# Substitutions in a nanobody against a hydrolase

The nanobody covers a patch of the target, a hydrolase, where a largely hydrophobic helical stretch meets several loops. The helical part offers aliphatic side chains and a tryptophan, while the loops mix charged and aromatic residues with accessible backbone.

Target sequence: MPSIEFDGDRIDYTVHGDGGSSSCVILLAGFTAPATSWRYQIPSLIQAGHCVIAVDLPGHGTAPAMPHGTTMQTRAELVHVLIEKLDLQGAAIIGGSMGGNTIWSYIDTYGTVRLRAAVVVDQTPRMLNAPEWAYGFYGYDQDAVDTFFADGIPSTGHGTPIWKRGMRLVRLLTAMGRVDRELSSPELALLNDHAKCDWRSTIRSCDLPVLFVAGSDSEFWPSAHAAAAAALAPNGASIVVPRAGHATNMERPHSVNKAVAGFLDSAS

Starting nanobody: QLQLVESGGGLVQAGGSLRLSCTASGSDYNMGWFRQGPGKEREFVAVIFWIGGKTYYVDSVKGRFTISRDNAKNTLYLQMNSLKSEDTAVYYCAAMDDDSPYYMYWGKGTRVTVSS

Predicted complex (target, then binder):
Amino acid sequence: MPSIEFDGDRIDYTVHGDGGSSSCVILLAGFTAPATSWRYQIPSLIQAGHCVIAVDLPGHGTAPAMPHGTTMQTRAELVHVLIEKLDLQGAAIIGGSMGGNTIWSYIDTYGTVRLRAAVVVDQTPRMLNAPEWAYGFYGYDQDAVDTFFADGIPSTGHGTPIWKRGMRLVRLLTAMGRVDRELSSPELALLNDHAKCDWRSTIRSCDLPVLFVAGSDSEFWPSAHAAAAAALAPNGASIVVPRAGHATNMERPHSVNKAVAGFLDSAS
Amino acid sequence: QLQLVESGGGLVQAGGSLRLSCTASGSDYNMGWFRQGPGKEREFVAVIFWIGGKTYYVDSVKGRFTISRDNAKNTLYLQMNSLKSEDTAVYYCAAMDDDSPYYMYWGKGTRVTVSS
Repeated sequence: MPSIEFDGDRIDYTVHGDGGSSSCVILLAGFTAPATSWRYQIPSLIQAGHCVIAVDLPGHGTAPAMPHGTTMQTRAELVHVLIEKLDLQGAAIIGGSMGGNTIWSYIDTYGTVRLRAAVVVDQTPRMLNAPEWAYGFYGYDQDAVDTFFADGIPSTGHGTPIWKRGMRLVRLLTAMGRVDRELSSPELALLNDHAKCDWRSTIRSCDLPVLFVAGSDSEFWPSAHAAAAAALAPNGASIVVPRAGHATNMERPHSVNKAVAGFLDSAS
Repeated sequence: QLQLVESGGGLVQAGGSLRLSCTASGSDYNMGWFRQGPGKEREFVAVIFWIGGKTYYVDSVKGRFTISRDNAKNTLYLQMNSLKSEDTAVYYCAAMDDDSPYYMYWGKGTRVTVSS
């Protein structure tokens, strides 16, 4: 398992596809999800001629446990170390859930010089709802900002009941395969840091082509979040994948793969 | 808090059978089995839903494994037949949040070793 060490932290990653590809794609999984949550995307990206780099940040997949003090900025720094160490130029970057907002944290600090395009899979840029932003996490508003995520991610009462998901659920469970005990203290701290972030200004100033993908049945936020985020971006596009929940790329891989391949082809 | 206790693991020769059990401290959960092989990530094996009792399996175990439950005993089972060396793993019982597979309760696991 290839790895990069930085200041006592270890990033694990895998490289897929041959070295003949001139364009790499970096895959960032969602909160606590392994890099193998992209298992349905990797073959499609290889077939399209990409070199694919699937990443396990600390607390994910095969990487060590998440250190205390981990923030969205910490994750952005580790993505920067990966890009610099591998000397990536003109990479596309795809993030699911919190991995999507990690892209914005990276761009906010390090800019876009190493990147050519970004894809965000089912992640609102601002989880906190406000009178002017109705695309946050269901039920999460200012009055609850310090308590809402204190014990993890609460149930929202939205989305398709899992007993009605059929093969979407089997695909999701197969891809996740994660070890899930109670969230550690640093994992809870990261979740709460993420929940207080607002990436809308970073999106407004991002000069890259960006595709925002939403599952129509996301458990966490209205699917309109993707179009709302795309409207902020100078070069944004959005899609809504029908009959897919928050784990959109795992539940409906064919639809996501088609959209991503078309987007990356047009952005090259 | 929901408590899950697995049992029934052990050493078995390839081609053999084993039955795993998981006793739950509550009812009305969708329940499943996951496993983690040596040096591998935890993977989904099978799930049984509370409503309707539908079952789903990962392809590698279809036809060999059967998930079932005894509601009177709050006990989940995994009948494993035609075992292969690739089935060697720690097997975990899981109970799932009704709206999201991301909130799971986990047992401590029971080890299954398949010798050739």

All structures and binding effects here come from computation, not measurement. Residues are numbered sequentially along each chain, rather than by an antibody scheme. Each design is made from the running best, initially the starting nanobody, and compared with it.

## Design 1: Y102I

Y102I leaves computed binding about where it was. The binder's Tyr102 lies against target Leu172, Phe220, His246 and Ala247 and hydrogen-bonds to the Ala247 backbone. Isoleucine keeps Leu172 but otherwise meets target Met176 and Val179, so the new hydrophobic contacts may compensate for those lost. The starting nanobody remains the running best.

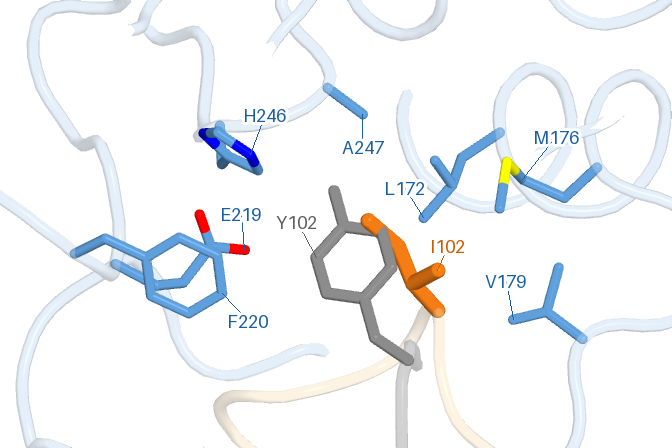
Y102I, with the old side chain in gray, the new one in orange and target residues in blue, including Leu172, Met176, Val179 and Phe220. In every panel, a dashed line is a polar contact in that particular model; the discussion ignores those that don't recur across predictions.

## Design 2: I51R

I51R brings a large predicted gain. Both isoleucine and arginine rest against target Trp163, and elsewhere the binder's Gln1 gains a hydrogen bond to target Glu182. Arginine's flat, positively charged end could suit the tryptophan ring through a cation–π interaction, although this is an inference. The design becomes the running best.

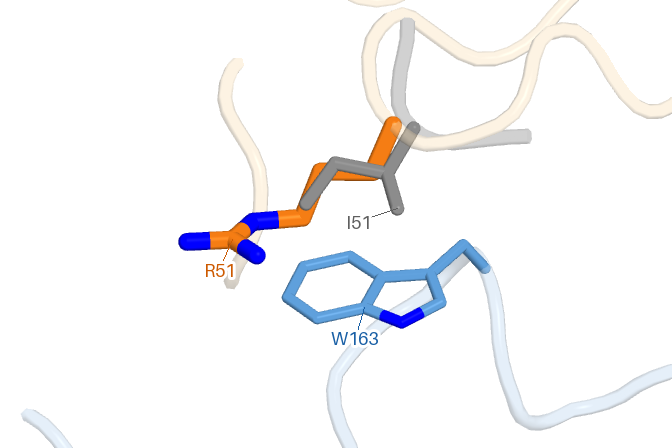
I51R beside target Trp163.

## Design 3: R51Y

With R51Y, computed binding goes down. Tyrosine only grazes the target Trp163 that arginine lies against. The binder also loses the hydrogen bond from Gln1 to target Glu182, along with Tyr102's packing and backbone hydrogen bond at target His246. An aromatic ring apparently does not reach the tryptophan as well as the flexible arginine, which stays.

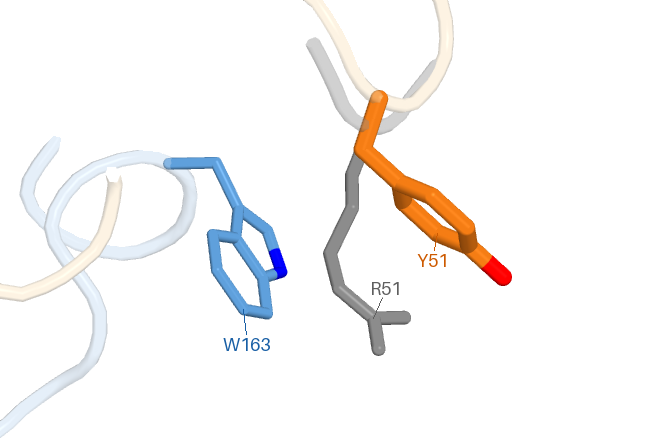
R51Y beside target Trp163.

## Design 4: Y102M

Y102M is predicted to weaken binding. In the running best, Tyr102 contacts target Leu172, Glu219, Phe220, His246 and Ala247, with hydrogen bonds to Glu219 and the backbones of His246 and Ala247. Methionine retains only the packing against Phe220 and His246, and a backbone hydrogen bond between binder Met104 and target Val179 disappears too. Unlike isoleucine earlier, methionine finds no new partners, which may explain the difference. Tyr102 is kept.

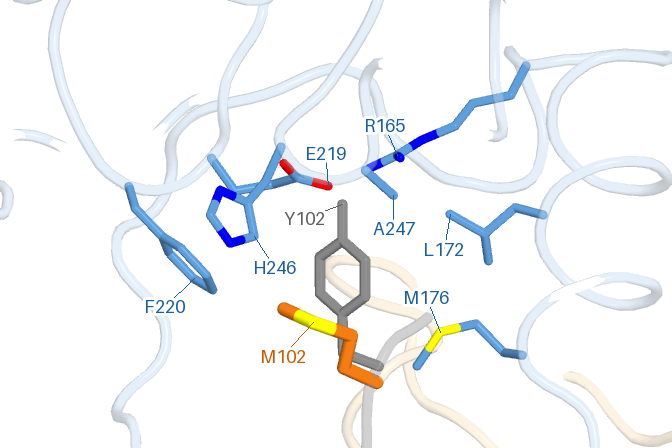
Y102M among target residues including Leu172, Glu219, Phe220 and His246.

## Design 5: F49L

The predicted effect of F49L is positive. The binder's Phe49 touches target Ile162, Trp163 and Leu169, whereas leucine touches only Trp163. Nearby, binder Val47 gains contact with target Leu173, while the backbone bond from binder Met104 to target Val179 is lost. A smaller side chain may let this face settle against the helix, but the contacts alone do not clearly explain the gain. Leu49 joins Arg51 in the running best.

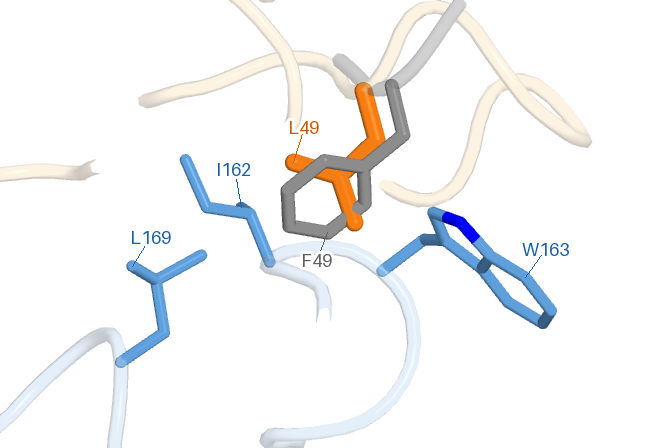
F49L with target Ile162, Trp163 and Leu169.

## Design 6: Y102R

Y102R produces a large predicted loss. Arginine lies against target Met176 and Val179, giving up all of tyrosine's contacts, including the hydrogen bonds to target Glu219 and Ala247. Isoleucine reaches the same pair without penalty in Design 1, so placing a charge among hydrophobic residues may be part of the cost. A new hydrogen bond from binder Asp99 to target Ser155 does not make up for it, and the substitution is dropped.

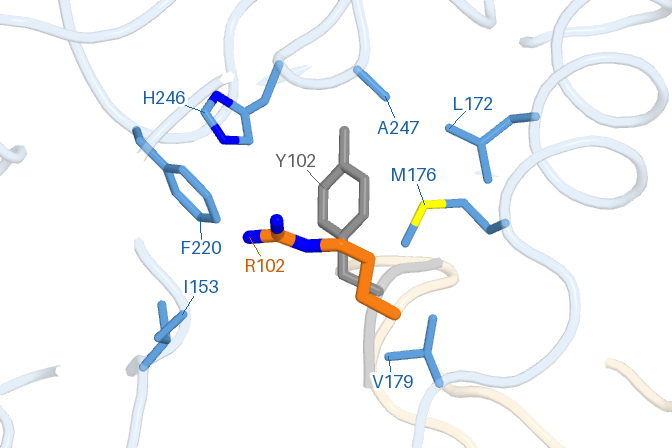
Y102R among target residues including Met176, Val179, Phe220 and Ala247.

## Design 7: S100N

S100N makes no appreciable difference to computed binding. The binder's serine merely brushes target Ile162, and asparagine is just as loosely placed near Ile162 and Ile153. Neither small polar side chain seems to contribute much, and Ser100 stays.

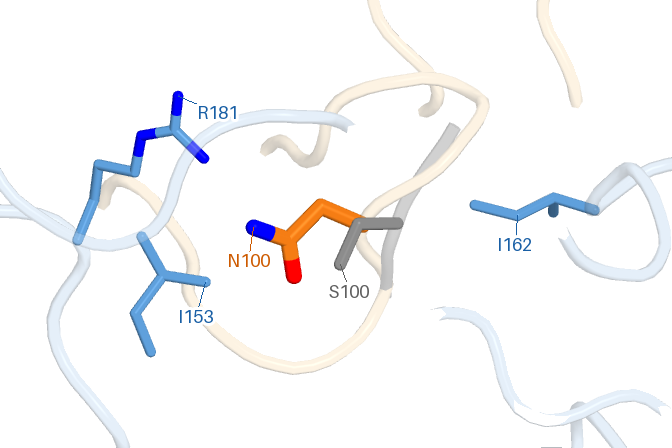
S100N near target Ile153, Ile162 and Arg181.

## Design 8: Y56N and Y103Q

Together, Y56N and Y103Q send computed binding sharply down. Beforehand, binder Tyr56 covers target Gly166, Met167 and Val170, and binder Tyr103 rests against target Ile153 and Arg181. The variant cannot be placed reliably on the target, so its contacts are unknown. Trading broad rings for smaller amides plausibly removes useful packing, but neither substitution can be blamed alone. Both are discarded.

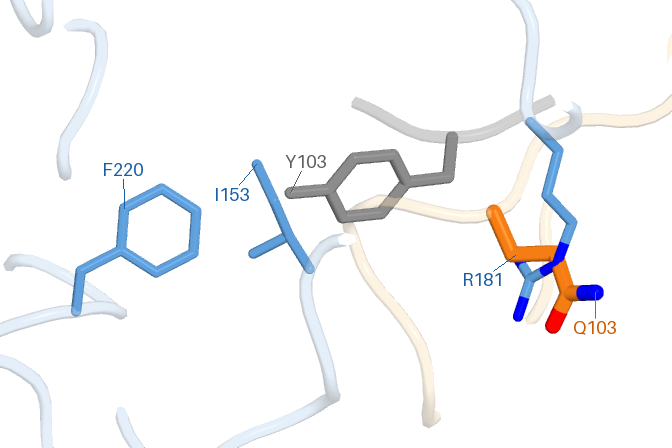
Y103Q, with the variant laid onto the earlier design's pose, near target Ile153, Arg181 and Phe220.

## Design 9: D98Y and Y103V

The design with D98Y and Y103V is predicted to bind more weakly. Tyrosine at binder position 98 keeps aspartate's contact with target Trp163 but not its backbone hydrogen bond with Ile162. Valine at 103 loses the packing against target Ile153 and Arg181, only skimming Leu173, Val179 and Arg181. Binder Met104 gains contact with Arg181, but binder Tyr102 disengages from target Glu219 and Phe220. The disturbance seems to spread along the binder loop, with each substitution's share unknown. Neither is kept.

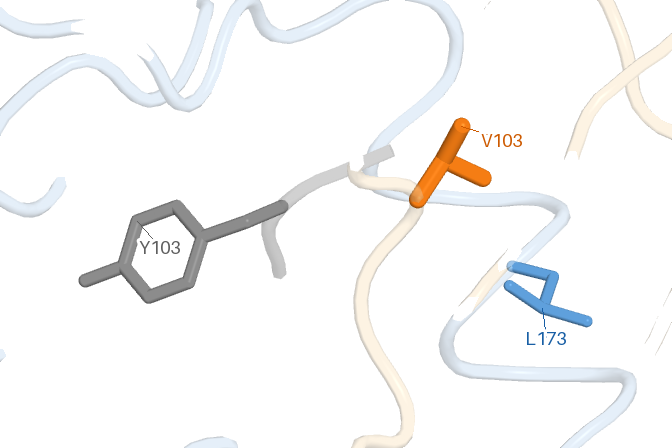
Y103V, with the old binder laid onto the new pose, near target Leu173.

## Design 10: Y105Q

The predicted effect of Y105Q is neutral. Glutamine still lies against target Arg181 but lacks tyrosine's hydrogen bond to it, while binder Asp99 gains one to target Ser155. Either the changes offset each other or the original bond matters little. The running best keeps Tyr105.

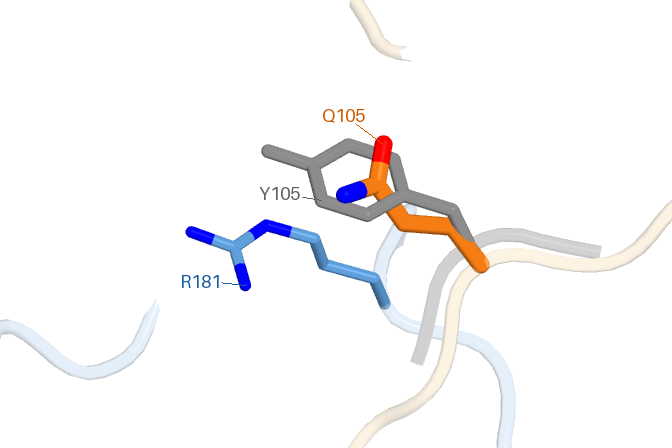
Y105Q beside target Arg181.

## Design 11: S100V and M104Q

Combining S100V with M104Q gives a predicted loss. Valine contacts target Phe220, where serine only brushes Ile162. Glutamine keeps methionine's backbone pairing with target Arg181 and adds hydrogen bonds to the backbone of target Val179, while binder Trp106 loses its own bond there. Added contacts do not guarantee a gain: these do not explain the loss or show which substitution causes it. Both are dropped.

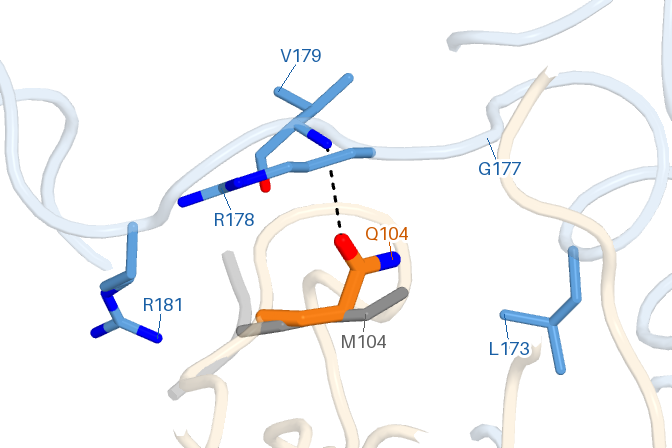
M104Q with target residues including Leu173, Arg178, Val179 and Arg181.

## Design 12: L49I

Computed binding holds steady with L49I. Isoleucine meets target Trp163 just as leucine does, suggesting that a medium-sized aliphatic side chain serves here with either branching pattern. Leu49 stays.

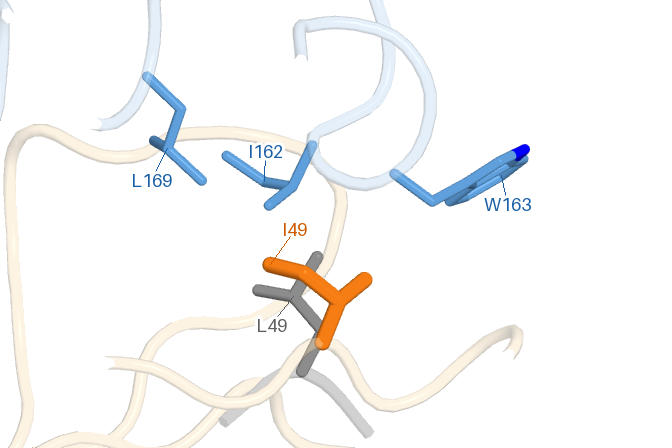
L49I with target Ile162, Trp163 and Leu169.

## Design 13: Y102N

Y102N is predicted to weaken binding greatly. Tyrosine's packing and its hydrogen bonds to target Glu219 and Ala247 give way to glancing contacts, and binder Trp106 loses its bond to target Val179. Binder Ser100, Tyr103 and Met104 gain contacts with target Arg181, Asp180 and Val179, respectively, without rescuing the design. Asparagine is probably too short to replace tyrosine and too polar to use the hydrophobic surface that isoleucine finds. Tyr102 remains.

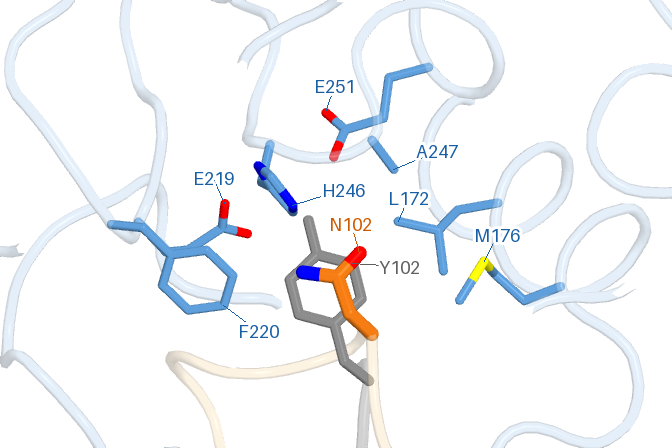
Y102N among target residues including Leu172, Glu219, Phe220, His246 and Ala247.

## Design 14: G52N and Y103H

With G52N and Y103H, computed binding goes up. Binder Gly52 has no consistent target contact, and asparagine there lightly touches target Trp163. Histidine at 103 preserves tyrosine's packing against target Ile153 and Arg181, as a smaller flat ring reasonably might. These modest changes leave the gain unexplained, and neither substitution can take the credit alone. Both enter the running best.

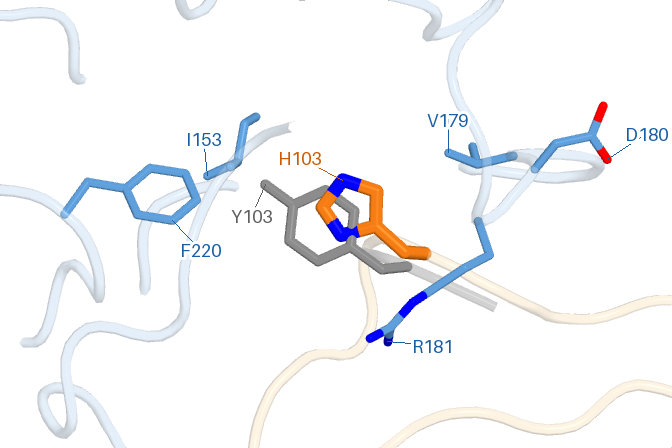
Y103H with target residues including Ile153, Arg181 and Phe220.

## The resulting nanobody: F49L, I51R, G52N and Y103H

Design 14 is the best overall and is predicted to bind far more tightly than the starting nanobody, with a confidently modelled interface.

Final sequence: QLQLVESGGGLVQAGGSLRLSCTASGSDYNMGWFRQGPGKEREFVAVILWRNGKTYYVDSVKGRFTISRDNAKNTLYLQMNSLKSEDTAVYYCAAMDDDSPYHMYWGKGTRVTVSS

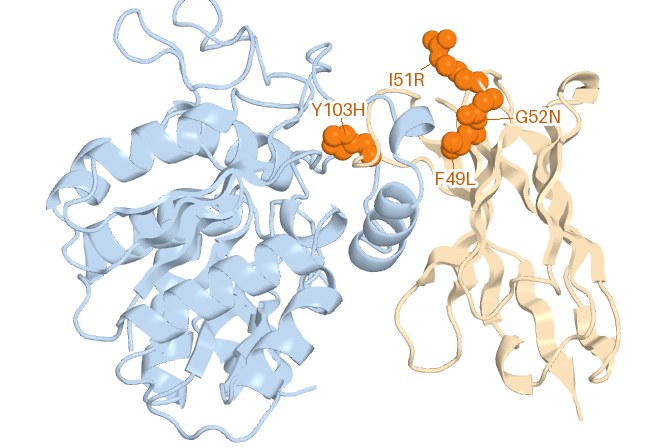
The whole final complex, with the target in pale blue, the binder in pale orange and the side chains that differ from the start as orange spheres.

## What this target wants from a binder

Around target Trp163, the predictions favor arginine at binder position 51 over isoleucine or tyrosine. At 49 they favor leucine over phenylalanine, with isoleucine about as good as leucine. Binder Phe34, Phe44, Val47, Tyr56, Met96 and Pro101 cover more of the hydrophobic helical stretch, although none is tested alone.

At binder position 102, the predictions favor keeping tyrosine, which combines broad packing with hydrogen bonds to target Glu219 and the Ala247 backbone. Isoleucine matches it in the starting nanobody, but in later designs methionine gives a predicted loss, and arginine and asparagine large ones.

At 103, a ring against target Ile153 and Arg181 appears suitable, whether histidine or tyrosine, though all the evidence comes from paired substitutions, as it does for Asn52. Binder Met104, Tyr105 and Trp106 hold the target loop from Arg178 to Arg181, binder Asp97 forms a salt bridge with Arg181, and binder Asp98 pairs with the backbone of target Ile162. Asparagine at 100 and glutamine at 105 are tolerated. The predictions favor avoiding the combinations Y56N with Y103Q, D98Y with Y103V, and S100V with M104Q.